The surface this binder covers on bacterial peptidyl-tRNA hydrolase is an exposed β-strand with the helices and loops around it. The binder is a nanobody that meets this surface mainly through its CDR3 loop, helped by the framework.

Target sequence: MKQVIVIRRDLKMRRGKEIAQGAHASMAALLQGATFEADGSVRVAVDPEARAWLQGAFTKIAVKVNSEEELLAVRDRAVAAGIPHALIQDAGRTEFHGVPTYTALAVGPASTERIDPVTGDLSLY

Starting binder: QVQLVESGGGSVQAGGSLRLSCAASGYPISYLTVAWFRQAPGKGDERVAVIEGYDGTTNYADSVKGRFTISQDNAKNTVYLQMNSLKPEDTALYYCASGLQFFGVVALYNWGQGTQVTVSS

This is the structural model for those sequences.
Amino acid sequence: MKQVIVIRRDLKMRRGKEIAQGAHASMAALLQGATFEADGSVRVAVDPEARAWLQGAFTKIAVKVNSEEELLAVRDRAVAAGIPHALIQDAGRTEFHGVPTYTALAVGPASTERIDPVTGDLSLY
Amino acid sequence: QVQLVESGGGSVQAGGSLRLSCAASGYPISYLTVAWFRQAPGKGDERVAVIEGYDGTTNYADSVKGRFTISQDNAKNTVYLQMNSLKPEDTALYYCASGLQFFGVVALYNWGQGTQVTVSS
Repeated sequence: MKQVIVIRRDLKMRRGKEIAQGAHASMAALLQGATFEADGSVRVAVDPEARAWLQGAFTKIAVKVNSEEELLAVRDRAVAAGIPHALIQDAGRTEFHGVPTYTALAVGPASTERIDPVTGDLSLY
Repeated sequence: QVQLVESGGGSVQAGGSLRLSCAASGYPISYLTVAWFRQAPGKGDERVAVIEGYDGTTNYADSVKGRFTISQDNAKNTVYLQMNSLKPEDTALYYCASGLQFFGVVALYNWGQGTQVTVSS
């Protein structure tokens, strides 16, 4: 089981912002099943692969793309493969001149066999 | 898992109107951020309109502000895009997406297949 974090390296984000975008993507992918309870707790429904990932090595792989088109092509492959994902659009207030900008994508968590067709051709970050 | 199905696309003459629907299943739209996007040939994605299901707050791209209106019907679990004063430049595949908004960031998880809108001059 692994999760792959795809980062827009072409945006040349400062290191701290780039790390934050990856963190947004990784966390958001898990939180898509979240229920916010009245008692202040958060309950997250996970599929069997996500459960195995949480209880295993918790593996994350960082990879890069160099354009919005490449990022969206990876998103389209994840959609076609039926793999959970989270696409991060930053409001652009700090680094993108106020323009909402796609910055990162998390693919999975899922089995390596299911993820590799989606992200296996991408360069490690 | 949220599933999204668009409808209401078609062909219309410039100056006409269409209403697109984004029917959601699997989760209440009152807990979601829902956005309409469009993709024209040779162009990237444009986020046209966003609605926050929790409080009904909306946001629009400058290119459609004043002409398009996003709204929700929680009883039907459906988000609408009312498109008025249509121009040939509005020709695109329109699709909806759902996710969660955090301050400064939208995380998008689910995507519709899209409905084609064609505006003839």

Residues are numbered sequentially along each chain, not by an antibody scheme. All structures and binding effects here are model predictions, and experiments might show otherwise. Each variant is built on the working design, the best so far, and compared with it.

## Positions 105 and 108

The first variant puts alanine in place of Val105 and proline in place of Leu108, both in CDR3. Val105 rests against the target's His24 and Ile88, while Leu108 makes a backbone hydrogen bond with the target's Leu87.

These swaps are expected to lower affinity sharply, and no reliable complex emerges. Alanine offers less nonpolar surface, and proline lacks the backbone NH used in strand pairing, so either could be responsible.

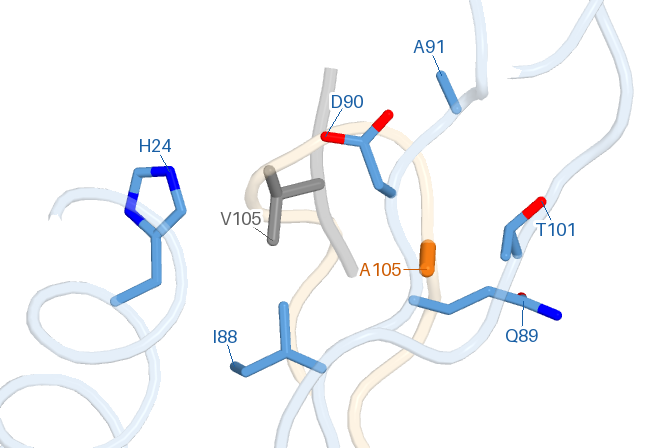
Alanine in place of Val105, overlaid on the working design's pose near target His24 and Ile88, with the old side chain gray, the new one orange and target residues blue. Here and below, any dashes link polar atoms that lie close in one sampled model; the description keeps to bonds found in a majority of the models.

## Position 106

Next comes leucine in place of Val106, whose backbone pairs with the target's Gln89.

This variant shows far better predicted binding and becomes the working design. Leucine keeps the same backbone bond and gains no contact, so the contacts leave the improvement unexplained.

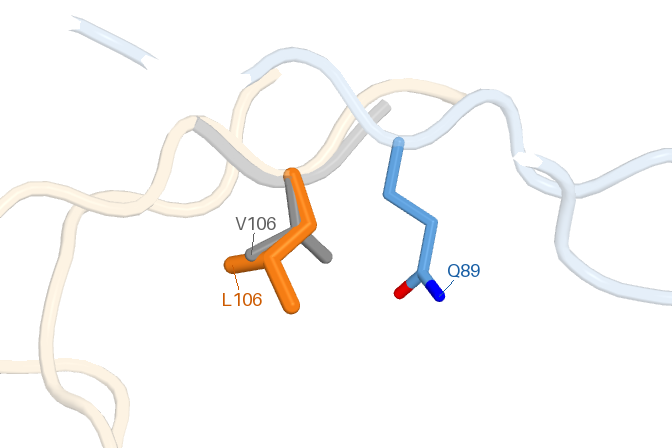
Leucine in place of Val106, beside target Gln89.

## Positions 109 and 110

This variant has leucine in place of Tyr109 and glutamine in place of Asn110. Tyr109 lies against the target's Ala28, Gln32 and Ala86, bonds to the Ala28 backbone, and uses its own backbone to bond with His85. Asn110 only grazes Gln32.

Together these CDR3 swaps weaken modelled binding. Leu109 touches the target's Ala29, Gln32 and Ala86, and Gln110 hydrogen-bonds to Gln32, but the bonds to Ala28 and His85 disappear. Losing the link to His85, on the target strand, may outweigh the additions.

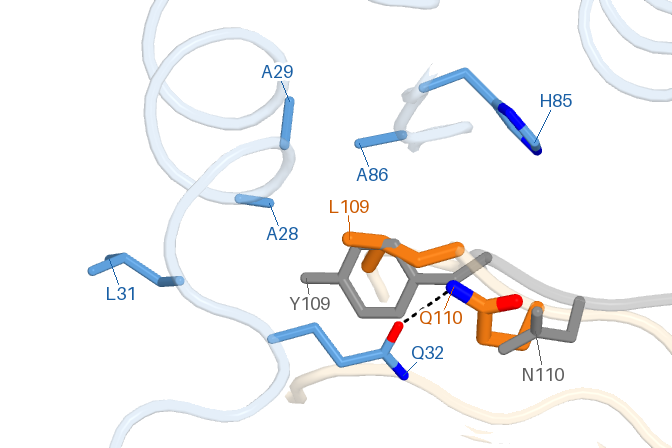
Leucine in place of Tyr109 and glutamine in place of Asn110, near target Ala28, Gln32 and His85.

## Position 100

Here phenylalanine goes in place of Leu100, a CDR3 residue that brushes the target's Leu31.

Predicted affinity is lower than the working design's. The ring settles against the target's Gln32 instead, perhaps because a flexible aliphatic side chain fits beside Leu31 more easily.

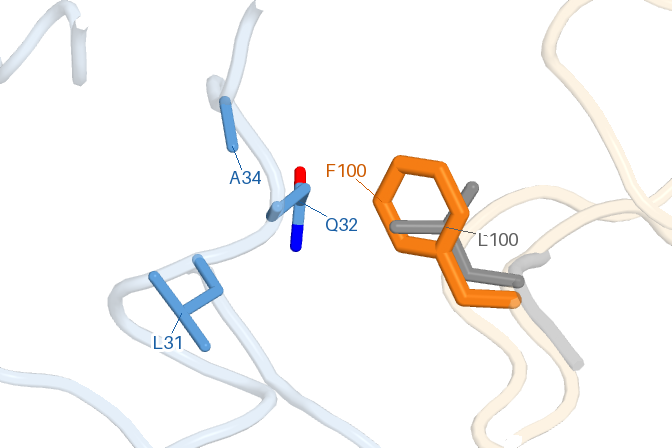
Phenylalanine in place of Leu100, near target Leu31 and Gln32.

## Position 108

Aspartate goes in place of Leu108, the backbone partner of the target's Leu87.

Recognition of the target is predicted to be far poorer, with no dependable pose. Aspartate is a poor strand former and costly to strip of water, and either trait could disrupt the pairing.

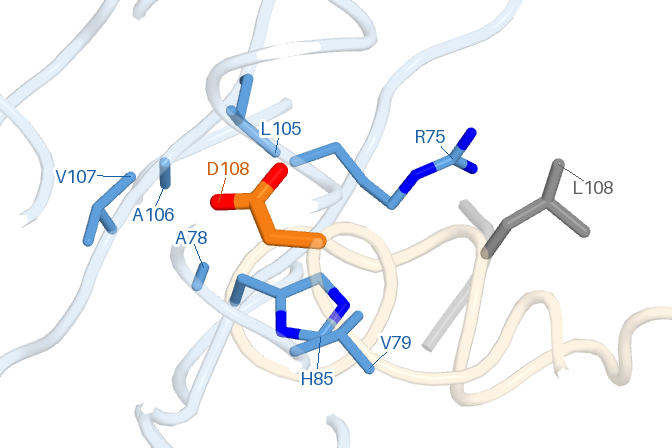
Aspartate in place of Leu108, overlaid on the working design's pose near target Arg75, Val79 and His85.

## Positions 107 and 109

This variant carries proline in place of Ala107 and glutamate in place of Tyr109. Ala107 lightly touches the target's Ala28, Leu87 and Ile88, while Tyr109 spans Ala28, Gln32, His85 and Ala86.

With both applied, modelled binding drops steeply and the binder cannot be placed with confidence. Proline may distort the paired stretch, or glutamate may bring charge too close to the target's alanines.

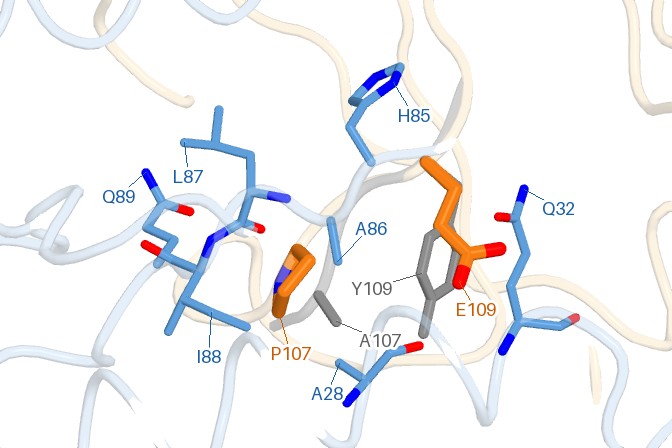
Proline in place of Ala107 and glutamate in place of Tyr109, overlaid on the working design's pose near target Ala28, Gln32 and Leu87.

## Positions 102 and 104

Isoleucine goes in place of Phe102 and asparagine in place of Gly104, both in CDR3. The phenylalanine leans on the target's Leu31, and the glycine's backbone bonds with Ala91.

The pair is expected to lower affinity. Asn104 keeps the backbone bond, but Ile102 has no lasting contact. The cost could come from removing the ring or from restricting a flexible glycine.

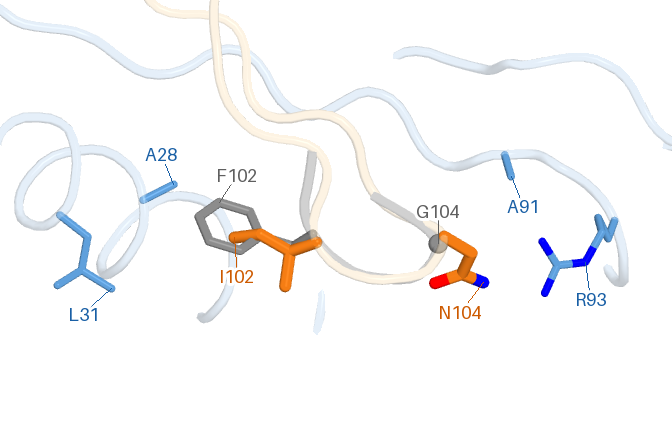
Isoleucine in place of Phe102 and asparagine in place of Gly104, near target Leu31 and Ala91.

## Positions 106 and 108

Now phenylalanine goes in place of Leu106 and tyrosine in place of Leu108. These leucines pair through their backbones with the target's Gln89 and Leu87, respectively.

The variant shows far poorer computed binding. Both backbone bonds survive, and Tyr108 also touches and hydrogen-bonds to Gln89, while the binder's framework Arg47 stops packing there. The rings may crowd this face of the strand despite the added contacts.

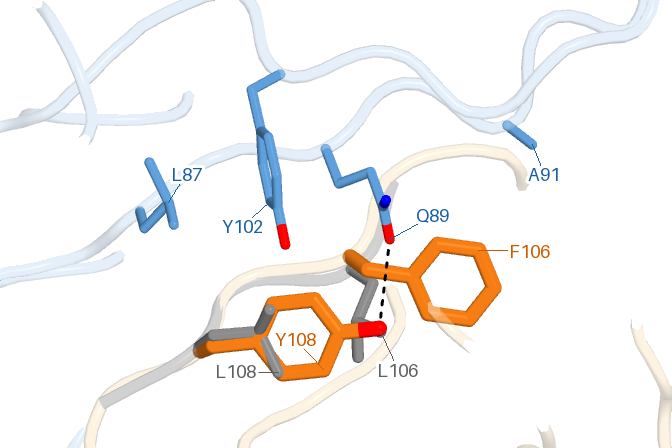
Phenylalanine in place of Leu106 and tyrosine in place of Leu108, near target Leu87 and Gln89.

## Positions 105 and 109

This variant has isoleucine in place of Val105 and serine in place of Tyr109. The valine contacts the target's His24 and Ile88, and the tyrosine contacts Ala28, Gln32, His85 and Ala86.

The two CDR3 swaps strengthen predicted binding, and both enter the working design. Ile105 keeps valine's partners and also reaches the target's Asp90. Ser109 gives up Ala28 and Ala86, keeps Gln32 and the His85 bond, and bonds its hydroxyl to the His85 backbone. Fuller packing or a better-secured strand end could explain the gain.

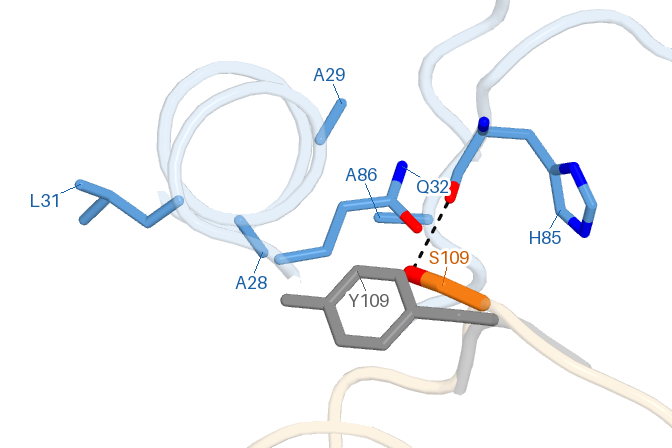
Serine in place of Tyr109, near target Gln32 and His85.

## Positions 27 and 102

Serine goes in place of Tyr27 in CDR1, and tryptophan in place of Phe102. Tyr27 lies on the target's Gly33 and bonds to the backbone of Gly33 and Ala34. Phe102 has no stable contact in the current working design.

Computed affinity is higher, so both swaps are carried forward. Ser27 makes no lasting contact, while Trp102 packs against the target's Ala28. The larger ring plausibly reaches helix surface that phenylalanine misses, although neither swap is tested alone.

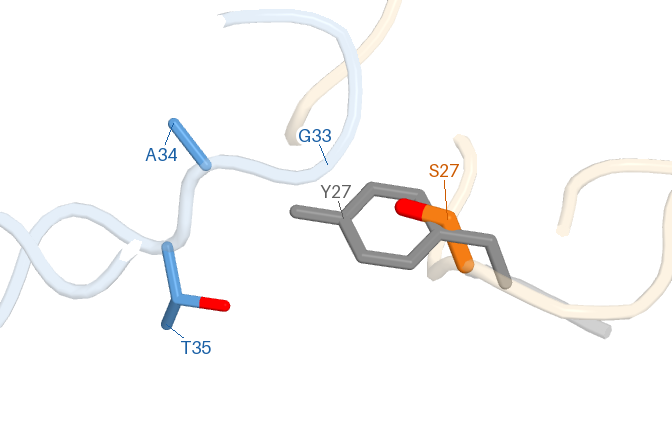
Serine in place of Tyr27, near target Gly33, Ala34 and Thr35.

## Position 100 again

Aspartate goes in place of Leu100, which now sits against the target's Leu31.

Predicted recognition is much poorer, and no trustworthy pose is found. A carboxylate is probably a poor partner for this nonpolar spot. Taken with the phenylalanine result, this suggests that both shape and hydrophobicity matter here.

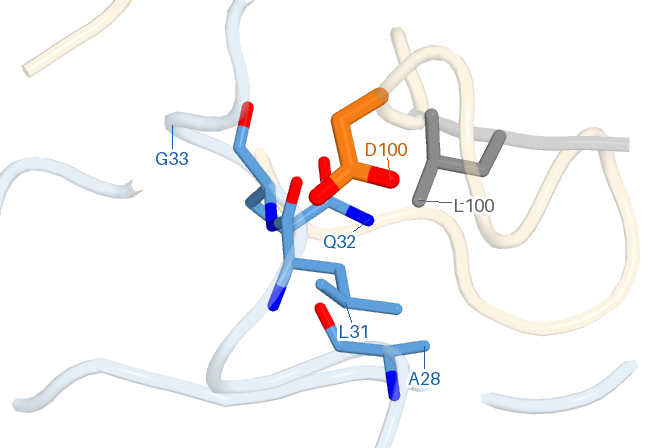
Aspartate in place of Leu100, overlaid on the working design's pose near target Leu31 and Gln32.

## Positions 27 and 57

Tyrosine returns in place of Ser27, with serine in place of Thr57 in CDR2. Neither old residue steadily touches the target.

With these swaps, modelled binding stays about flat and the working design stands. Tyr27 regains its contacts with the target's Gly33 and Ala34 and bonds to Thr35. Ser57 stays clear of the target, and the binder's Arg47 stops packing on Gln89. The CDR1 contacts seem to add little, which hints that Trp102 drove the earlier gain.

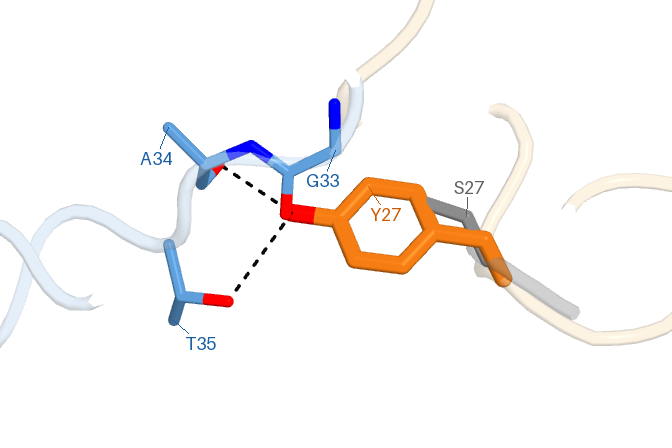
Tyrosine in place of Ser27, near target Gly33, Ala34 and Thr35.

## Position 28

Threonine goes in place of Pro28, a CDR1 residue with no consistent target contact.

This swap is expected to leave affinity about the same and is not kept. Threonine also stays off the target. The binder's Arg47 again loses its packing on Gln89, so that contact alone appears to matter little.

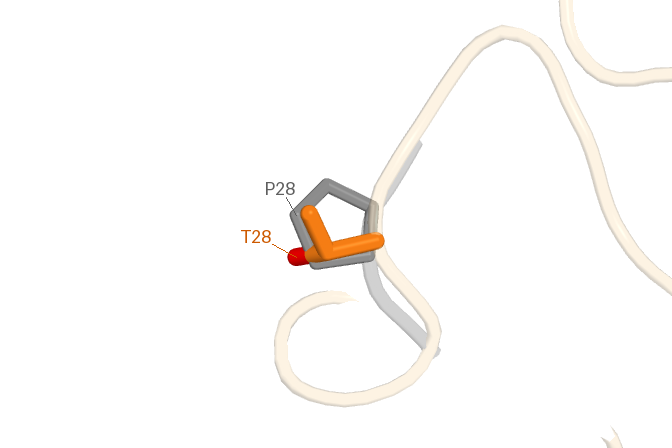
Threonine in place of Pro28, with no target residue near enough to draw.

## Positions 27 and 32

This CDR1 variant has tyrosine in place of both Ser27 and Leu32, neither of which holds a contact with the target.

It shows poorer predicted binding. Tyr32 bonds to the backbone of the target's Ala34, but this time Tyr27 finds no steady partner. Since Tyr27 was tolerated earlier, the bulkier residue at 32 may be rearranging the loop.

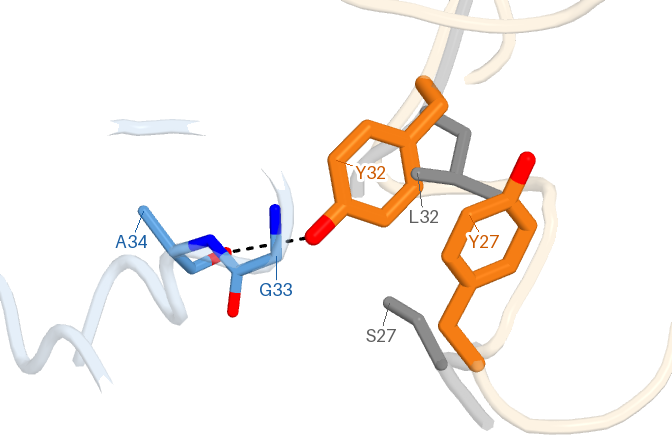
Tyrosine in place of both Ser27 and Leu32, near target Gly33 and Ala34.

## Positions 106 and 109

Tyrosine goes in place of Leu106 and asparagine in place of Ser109. The leucine pairs with the target's Gln89, while the serine touches Gln32 and bonds with His85.

These CDR3 swaps greatly weaken computed binding. Tyr106 keeps the backbone pairing, and Asn109 retains serine's contacts while adding a bond to the target's Ala28 backbone. However, the binder's Ile105 loses its packing on the target's Ile88. Either larger side chain may be nudging the loop out of position.

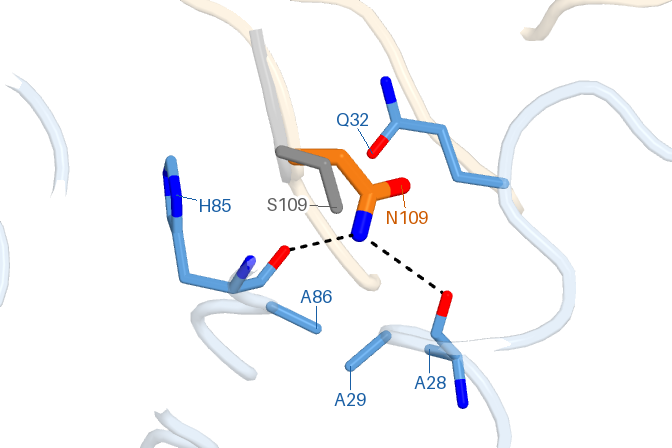
Asparagine in place of Ser109, near target Ala28, Gln32 and His85.

## What this target wants

The best design overall combines Ser27, Trp102, Ile105, Leu106 and Ser109. It is predicted to bind far better than the starting nanobody, with a confidently modelled interface.

Final binder: QVQLVESGGGSVQAGGSLRLSCAASGSPISYLTVAWFRQAPGKGDERVAVIEGYDGTTNYADSVKGRFTISQDNAKNTVYLQMNSLKPEDTALYYCASGLQWFGILALSNWGQGTQVTVSS

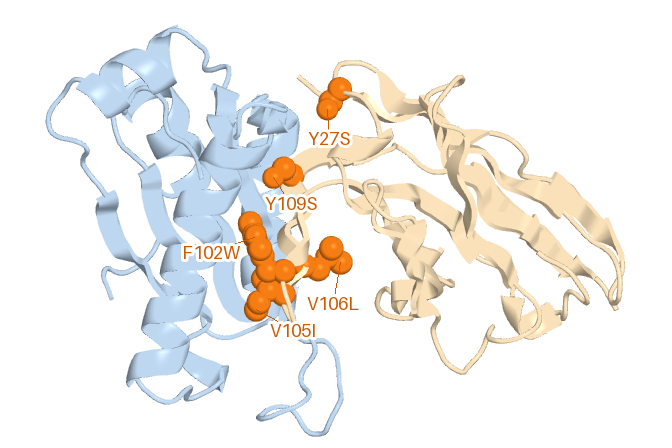
The final complex, with the target pale blue, the binder pale orange and side chains that differ from the start as orange spheres.

The predictions favor a CDR3 that runs along the target's exposed strand, with the backbones of binder Gly104, Leu106 and Leu108 bonding to target Ala91, Gln89 and Leu87. The framework supports this pairing: Arg47 meets the target's Gln89 and Pro100, and Trp111 meets Arg75, His85 and Leu87. Neither was varied.

The preferred side chains are mostly nonpolar. Leucine at 106 is the one gain isolated by a single swap, and leucine is also favored at 100 and 108. With less certainty, because they arrived in pairs, the models favor isoleucine at 105 against the target's His24 and Ile88, tryptophan at 102 against Ala28, and a small hydroxyl at 109 beside His85.

The predictions argue against aspartate at 100 or 108 and phenylalanine at 100. Paired swaps also caution against proline at 107 or 108 and aromatic rings at 106 or 108. Extra CDR1 hydrogen bonds bring no modelled benefit, and added contacts elsewhere seem to help only when the CDR3 strand still fits.